# Designing a minibinder against a Flavobacterium oxidoreductase

A methionine near the start of a helix, just past a proline and an arginine, offers an oily handhold on the surface of our target, an NAD(P)-dependent oxidoreductase from Flavobacterium. Facing it is a helical minibinder of 94 residues. All the structures and binding effects we discuss are computational predictions, and none has been measured.

The target sequence: MDKILVTGANGHFGRGVLKALLNNGSGKKNIYAMVRDKTKAVELKSLGINIVFGNYEDYDSLLKAFSGIDKLLFVSGSDVRNRTIQHKLVVKAAKNAGIKHIHYTSQLHKSDDRDSPIYFIIKSHLATETAIMNSGMNFTILRNALYMDMLPEFLGEKVVEDGIFLPAGQGKIAFTLRSEMAETAAVILISRGHKNKIYEISGGSISFTEIAQKISEIKGHNITYLSPDPKVFINAAVKKGAPRMLIKMLAGFAQAARIGELDSESPHMEKILGRKPSQVNDFLQQIYS

The starting binder: MSDYEEEGDELAEELNGGKPFSRKEILKLAKQYQKAMEKVVKVLFGPDVMKDPAERKATKKSLRGLAIDLYNYLAEKSGHPPADEEVKEELEKV

Here is the predicted structure of the unmutated complex.
Amino acid sequence: MDKILVTGANGHFGRGVLKALLNNGSGKKNIYAMVRDKTKAVELKSLGINIVFGNYEDYDSLLKAFSGIDKLLFVSGSDVRNRTIQHKLVVKAAKNAGIKHIHYTSQLHKSDDRDSPIYFIIKSHLATETAIMNSGMNFTILRNALYMDMLPEFLGEKVVEDGIFLPAGQGKIAFTLRSEMAETAAVILISRGHKNKIYEISGGSISFTEIAQKISEIKGHNITYLSPDPKVFINAAVKKGAPRMLIKMLAGFAQAARIGELDSESPHMEKILGRKPSQVNDFLQQIYS
Amino acid sequence: MSDYEEEGDELAEELNGGKPFSRKEILKLAKQYQKAMEKVVKVLFGPDVMKDPAERKATKKSLRGLAIDLYNYLAEKSGHPPADEEVKEELEKV
């Protein structure tokens, strides 16, 4: 039986993966949860799995945590300032500890160019993917879609009253529930045939036109979607008092959507799960009914 | 070029036409950058990345570090000293 270690184990996604492994019949003795602070792992302790210490900034901790592990799920870090360096250290430790198969939670994107509107997010993922692919370990890269759970944050609290005003054009965005993303990762970890694969983990793509149409159906009145030029969008929002830097970053994501950077028609998630993933329209029905 | 250097150069051109910022303007911009990056992190990692105390602490430290980097970059270009303890305290409030 393969020994499986999940990093970022005390986060929502990591806990989801661990629970999905147990629900799919993995033995508690073969599951390892890496946490930064073992005293804060109360929920994980109740699962009866192995808990180990590891910190992405501490090579020796990583080498110890990875010792004797067959399959690693490397959950990307949230320290956006330092994560490129941290991730390279994790990959080095995994290689040197003898990890046979590394699985990495990357980000869905289409272009590797520095000109991508979201390059500031994807650059560390690109560096990590390259380090993994050059390591000599077997790998599986999970290029995850945006979290469907976060769609209300994109739309804003007043979407029903104010509509959608974003420079995304008719671009489609892939959205995936975190729970189904975690289940997909668990199925990959316990099954065969995933060595040296790059998967786009997408539940399906939708445009803001389609989102506005669905919310209109739910609410029984028209919810508008207007897609301005990015400069017009930024200027209008700043005039209303929005912070310029936040608005520029939002415009970047909208432009990425507009040019197809966040779109995925991939069947990978559906094939792995053996069922159709949750659809944005069903999610919207639940949230806005 | 780092992300904060690229952002700093764009801000200088867009807002001041390449002219120096005052210390007060630089602090305001650094606070805005810190807040903007927090929203991005929540979207990419989910709000629950802030629920675990250790993850929350590490994330906030990372975001303050980015804000200090932008402050120091703009301060150097504008002829001001790097972030002092008063500036760091202000960024910690964010």
């Amino acid at each position: 039986m393969d020994k499986i270690l999940v990093t970022g184990a005390n986060g929502h996604f990591g806990r989801g993966v661990l629970k999905a492994l147990l629900n799919n019949g993995s033995g508690k003795k073969n599951i390892y949860a890496m946490v930064r602070d073992k005293t804060k792992a109360v929920e994980l302790k109740s699962l009866g799995i192995n808990i180990v210490f590891g910190n992405y900034e501490d090579y020796d901790s990583l080498l110890k945590a990875f010792s004797g592990i067959d399959k690693l799920l490397f959950v990307s870090g949230s320290d956006v300032r330092n994560r490129t360096i941290q991730h390279k250290l994790v990959v080095k430790a995994a290689k040197n500890a003898g990890i046979k198969h590394i699985h990495y939670t990357s980000q869905l994107h289409k272009s590797d160019d520095r000109d991508s509107p979201i390059y500031f997010i994807i650059k560390s993922h690109l560096a990590t993917e390259t380090a993994i692919m050059n390591s000599g370990m077997n790998f599986t890269i999970l290029r995850n879609a945006l979290y469907m759970d976060m769609l209300p944050e994109f739309l804003g609290e007043k979407v029903v009253e104010d509509g959608i005003f974003l420079p995304a054009g008719q671009g489609k965005i892939a959205f995936t529930l975190r729970s189904e993303m975690a289940e997909t990762a668990a199925v990959i970890l316990i099954s065969r045939g995933h060595k040296n694969k790059i998967y786009e983990i997408s539940g399906g793509s939708i445009s803001f036109t389609e989102i506005a149409q669905k919310i209109s159906e739910i609410k029984g009145h028209n919810i508008t979607y207007l897609s301005p030029d990015p400069k017009v969008f930024i200027n209008a929002a700043v005039k209303k008092g929005a912070p310029r830097m936040l608005i520029k970053m939002l415009a970047g994501f909208a432009q990425a959507a507009r040019i197809g950077e966040l779109d995925s028609e991939s069947p990978h998630m559906e094939k792995i799960l053996g069922r159709k993933p949750s659809q944005v329209n069903d999610f919207l029905q639940q949230i806005y009914s | 070029m780092s992300d904060y250097e690229e952002e700093g150069d764009e801000l200088a051109e867009e807002l001041n036409g390449g002219k120096p910022f005052s210390r007060k303007e630089i602090l305001k911009l650094a606070k805005q950058y810190q807040k903007a990056m927090e929203k991005v992190v929540k979207v990419l990692f989910g709000p629950d990345v802030m629920k675990d105390p250790a993850e929350r602490k590490a994330t906030k430290k990372s975001l303050r570090g980015l804000a200090i980097d932008l402050y120091n970059y703009l301060a150097e270009k504008s002829g001001h000293p790097p972030a002092d303890e008063e500036v760091k305290e202000e960024l910690e409030k964010v």

That methionine is the target's Met245. The binder's helix 2 lies against it and reaches toward the target's Phe120, Ile121 and Phe253. Helix 1 presents acidic side chains to the target's Lys123 and Lys248, the short helix 3 sits by its His12, and helix 4 follows the loop carrying Asp79, Val80 and Arg81. Each mutant is compared with the working design, meaning the best one so far.

## Helix 4 beside Val80 and Arg81

What happens with L63W, when the binder's Leu63 in helix 4 only grazes the target's Val80? The modelled interface comes out about even, and leucine stays. Trp63 finds no lasting contact with the target. Elsewhere, the binder's Glu7 and Glu10 pair with the target's Arg244, and its Val40 meets Met245. In exchange, binder residues Leu11, Glu14 and Leu15 lose their contacts with Met245, Lys248 and Arg244, respectively. These trades seem to cancel.

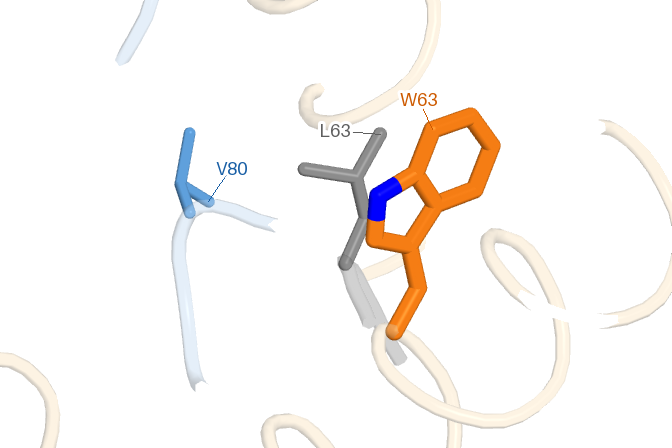
L63W beside the target's Val80, with the old side chain in gray, the new one in orange and target residues in blue. The close-ups each come from a single predicted structure, whose polar contacts are dashed; the text counts only contacts that most of the models share.

Farther along helix 4, Asp69 forms a salt bridge with the target's Arg81, so how does D69W fare? It is predicted to weaken binding severely, and we keep the aspartate. The mutant has no reliable placement on the target, leaving no new contacts to inspect. Tryptophan can stack on arginine, but here it removes a complementary charge and adds considerable bulk, and either could be responsible.

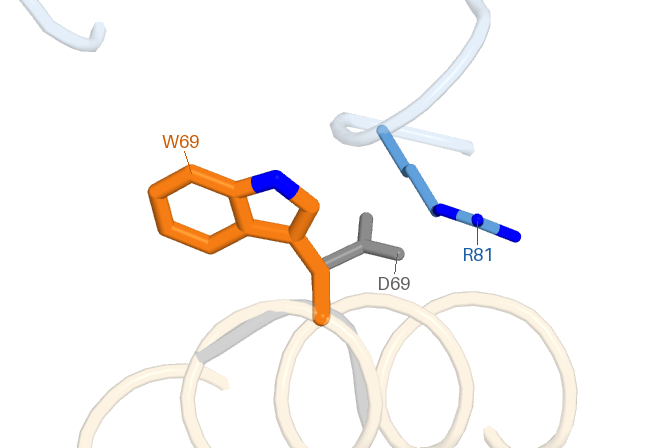
D69W near the target's Arg81, with the mutant laid onto the earlier design's pose.

Would L63F, a smaller ring in place of the leucine that brushes Val80, behave any differently from tryptophan? This mutant underperforms in silico and is set aside. Its position on the target is uncertain. Size alone is a poor explanation, since the larger tryptophan was tolerated, and the contacts offer no better one.

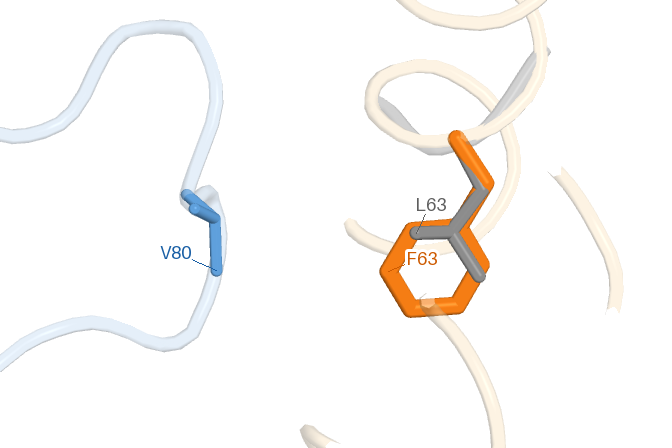
L63F beside the target's Val80.

## Side chains along helices 2 and 4

The binder's Lys39, in helix 2, rests against the target's Leu246; what does K39R make of that spot? The predicted effect is neutral, so lysine remains. Arg39 keeps the Leu246 contact and adds a salt bridge to the target's Glu153. Exposed ion pairs must compete with water and restrain flexible side chains, which may be why this one brings no net gain.

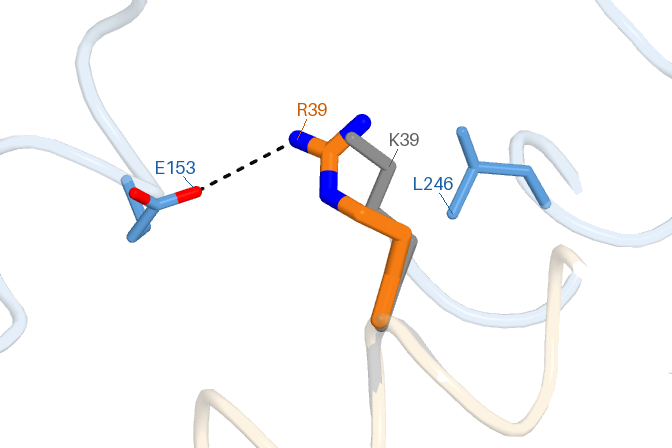
K39R with the target's Glu153 and Leu246.

Ala67 in helix 4 makes no persistent contact with the target, so what follows when A67G removes its methyl group? The modelled interface improves, and Gly67 enters the working design. The glycine makes no steady contact either, so the contacts do not explain the gain. Glycine usually destabilizes a helix, but perhaps it lets the binder's helices settle together differently here.

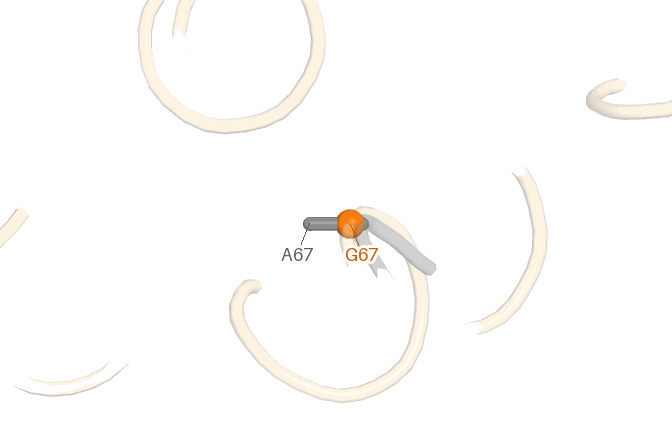
A67G, with no target residue close enough to be drawn.

And R64K, at another helix 4 position with no stable hold on the target? Predicted binding is essentially unchanged, and we retain arginine. Lys64 likewise stays clear of the target. Exchanging one long, positive side chain for another away from the contact surface probably changes little that matters.

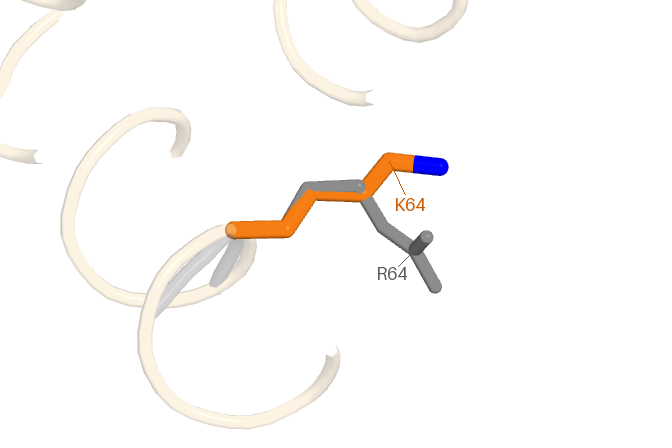
R64K, with no target residue near enough to show.

Back in helix 2, Gln32 leans on the target's Pro243 and Met245; how does the interface respond to Q32K? The mutant outperforms the working design by a wide margin in silico and takes its place. Lys32 itself has no steady target contact, but helix 1 changes partners. The binder's Glu7 and Glu10 gain salt bridges to the target's Arg244, and Leu11 moves from Met245 to Arg244. Meanwhile the binder's Glu14 leaves Lys248 and its Leu15 leaves Arg244.

It is tempting to credit the new salt bridges, yet they also appeared with L63W, to no benefit. Withdrawing the glutamine may let the binder seat more comfortably around Pro243, although that is only an inference.

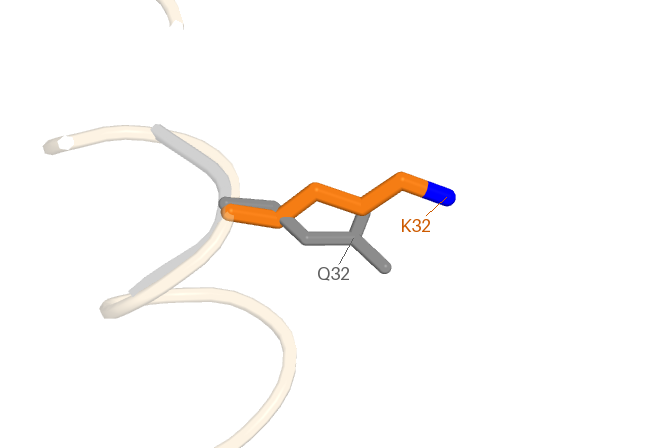
Q32K, with the old binder laid onto the new pose and no target residue close enough to be drawn.

## The surface around Ser78 and His12

Phe45, at the end of helix 2, nestles against the target's Ser78 and Val80, so what does one added hydroxyl do in F45Y? The predicted effect is strongly negative, and phenylalanine stays. Tyr45 preserves both contacts and hydrogen bonds to the target's Arg83, while the binder's Ala36 picks up Pro243. The contacts therefore do not account for the loss. Possibly the hydroxyl crowds the site, or costs more to strip of water than its new bond repays.

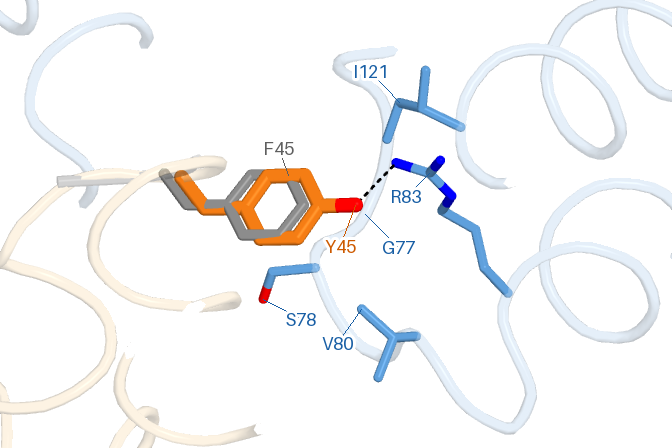
F45Y among the target's Gly77, Ser78, Val80, Arg83 and Ile121.

How about F45M, which trades that same ring on Ser78 and Val80 for a flexible, nonpolar chain? The modelled interface deteriorates sharply, and this edit is dropped too. Met45 touches Ser78 but loses Val80, and a new hydrogen bond from the binder's Ser62 to the backbone of the target's Arg81 does not compensate. Together, these mutants suggest that the site suits the flat shape of phenylalanine without a polar tip.

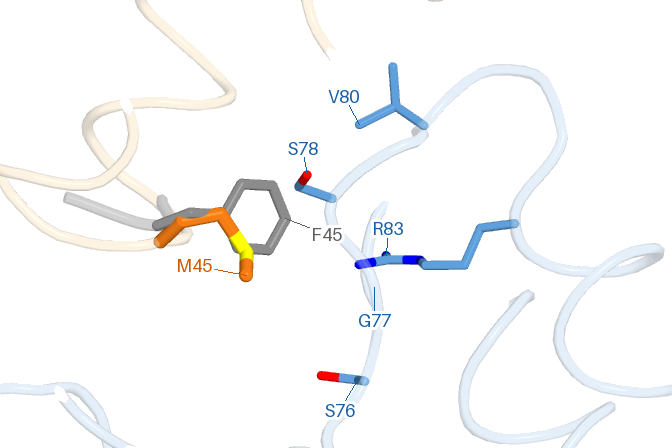
F45M near the target's Gly77, Ser78, Val80 and Arg83.

In helix 3 of the working design, Asp48 hydrogen bonds to the backbone of the target's His12 and pairs with its Arg15; what comes of D48F? The mutant falls far short in silico, so Asp48 is kept. Phe48 lies against the target's Gly11 and makes neither polar interaction. The whole binder shifts, with its Leu11 leaving Arg244 and its Leu44 leaving Ile121. A carboxylate suits a backbone amide beside an arginine, and this one probably helps hold the binder in register.

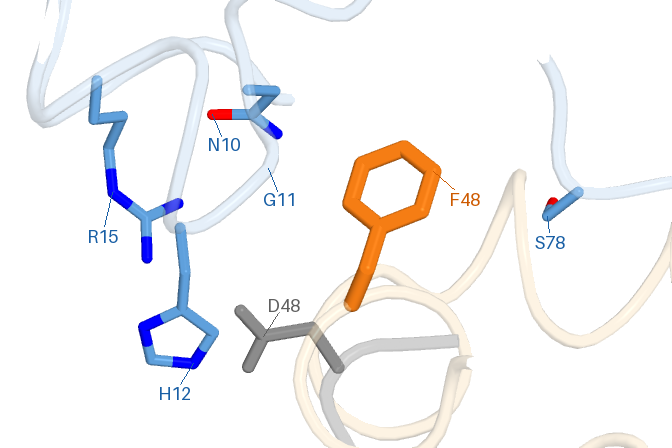
D48F near the target's Asn10, Gly11, His12 and Arg15.

## Helix 1 against Arg244

The binder's Leu11 now lies along the target's Arg244, so what does the isomeric swap L11I do? It is predicted to weaken binding, and we stay with leucine. Ile11 has no steady contact with the target. Isoleucine branches closer to the backbone, which likely leaves it less able to reach the hydrocarbon stem of the arginine.

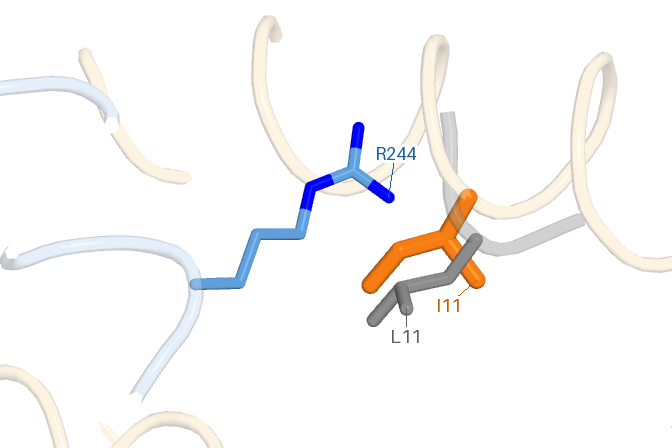
L11I beside the target's Arg244.

## Helix 4 along the Asp79 loop

Ser62 of the binder hydrogen bonds to the target's Asp79; how does S62L play out? The modelled interface deteriorates badly, and serine is retained. No dependable bound arrangement emerges. Leucine cannot donate a side-chain hydrogen bond, and it would presumably press a larger, oily group against a charged loop.

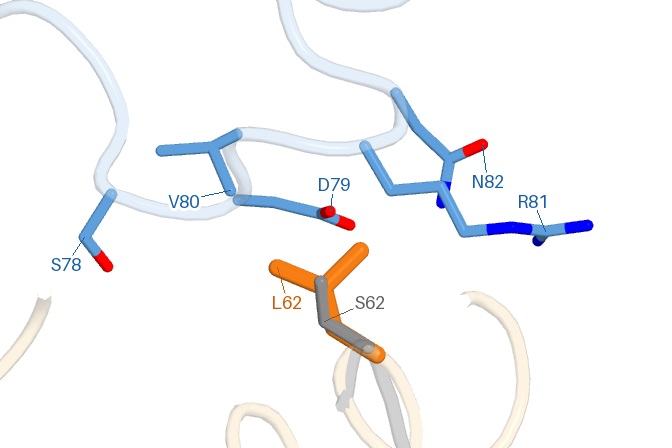
S62L by the target's Asp79, Val80 and Arg81, with the mutant laid onto the earlier design's pose.

One helical turn away, the backbone of Gly65 hydrogen bonds to the target's Arg81, so what happens when G65F gives it a side chain? The predicted effect is heavily negative, and glycine remains. Again the binder cannot be placed with confidence. Glycine probably lets the arginine approach the helix backbone, where a phenyl ring would obstruct it.

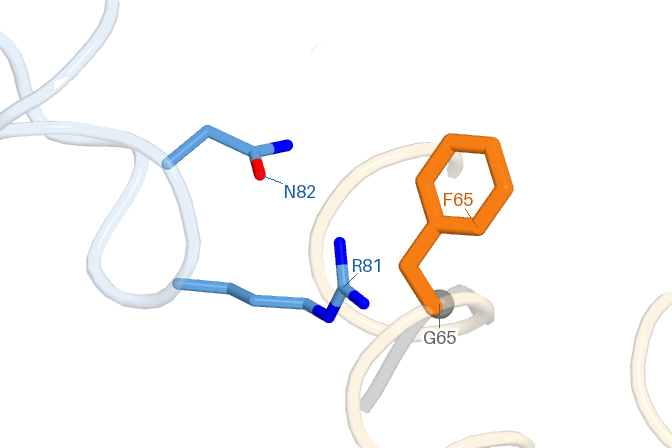
G65F next to the target's Arg81 and Asn82.

## Helix 2 against Met245

Ala36 of the binder sits against the target's Met245; what does a charge do there, in A36D? It is predicted to strengthen binding, and the edit joins the working design. Asp36 touches Pro243 and Met245 and hydrogen bonds to the backbone of Arg244 and Met245. The binder's Glu7 also settles against Arg244. A target helix begins here, and the first turn of a helix has unpaired backbone NH groups, so the aspartate probably acts as a cap for them.

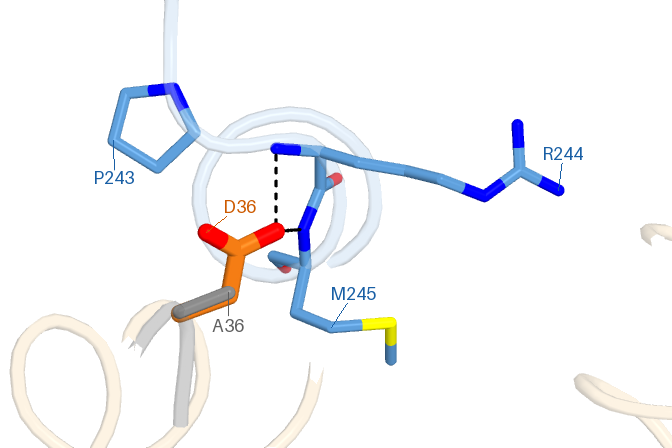
A36D with the target's Pro243, Arg244 and Met245.

## What this target asks of a binder

The best design overall carries Q32K/A36D/A67G. It far outperforms the starting binder in silico, and its interface is predicted with confidence.

Its sequence: MSDYEEEGDELAEELNGGKPFSRKEILKLAKKYQKDMEKVVKVLFGPDVMKDPAERKATKKSLRGLGIDLYNYLAEKSGHPPADEEVKEELEKV

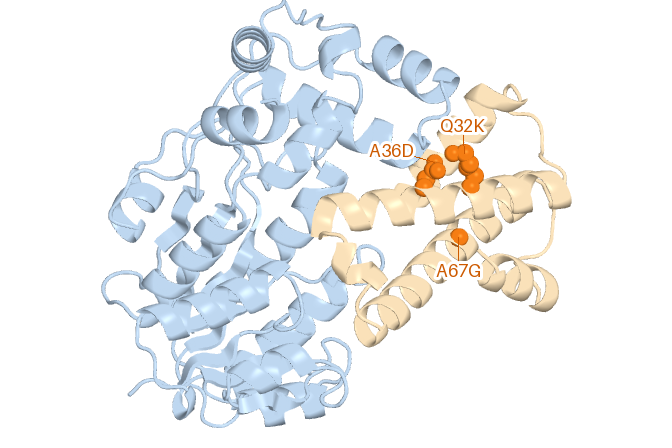
The final complex, with the target in pale blue, the binder in pale orange and side chains that differ from the start as orange spheres.

The predictions favor a nonpolar face on binder helix 2, surrounded by precisely placed polar groups. Phe45 fits against the target's Ser78 and Val80. Tyr33, Met37, Val40, Val43 and Leu44, none of them varied here, cover a target patch that includes Ile121, Met245, Leu246, Met249 and Phe253. On helix 1, Leu11 and the neighboring glutamates engage the target's Arg244, with further salt bridges to Lys248.

They also favor aspartate at binder position 36 for the exposed backbone of Arg244 and Met245, at 48 for His12 and Arg15, and at 69 for Arg81. Along the target's Asp79 loop, the small Ser62 and Gly65 are preferred. Lys32 and Gly67 help in the models without steady target contacts, for reasons that remain uncertain.

The predictions argue against bulky hydrophobic replacements at binder positions 48, 62, 65 and 69, against tyrosine or methionine at 45, against isoleucine at 11 and against phenylalanine at 63. An extra salt bridge or hydrogen bond is no guarantee of a gain: the models favor polar groups that fit their place while leaving the surrounding packing intact.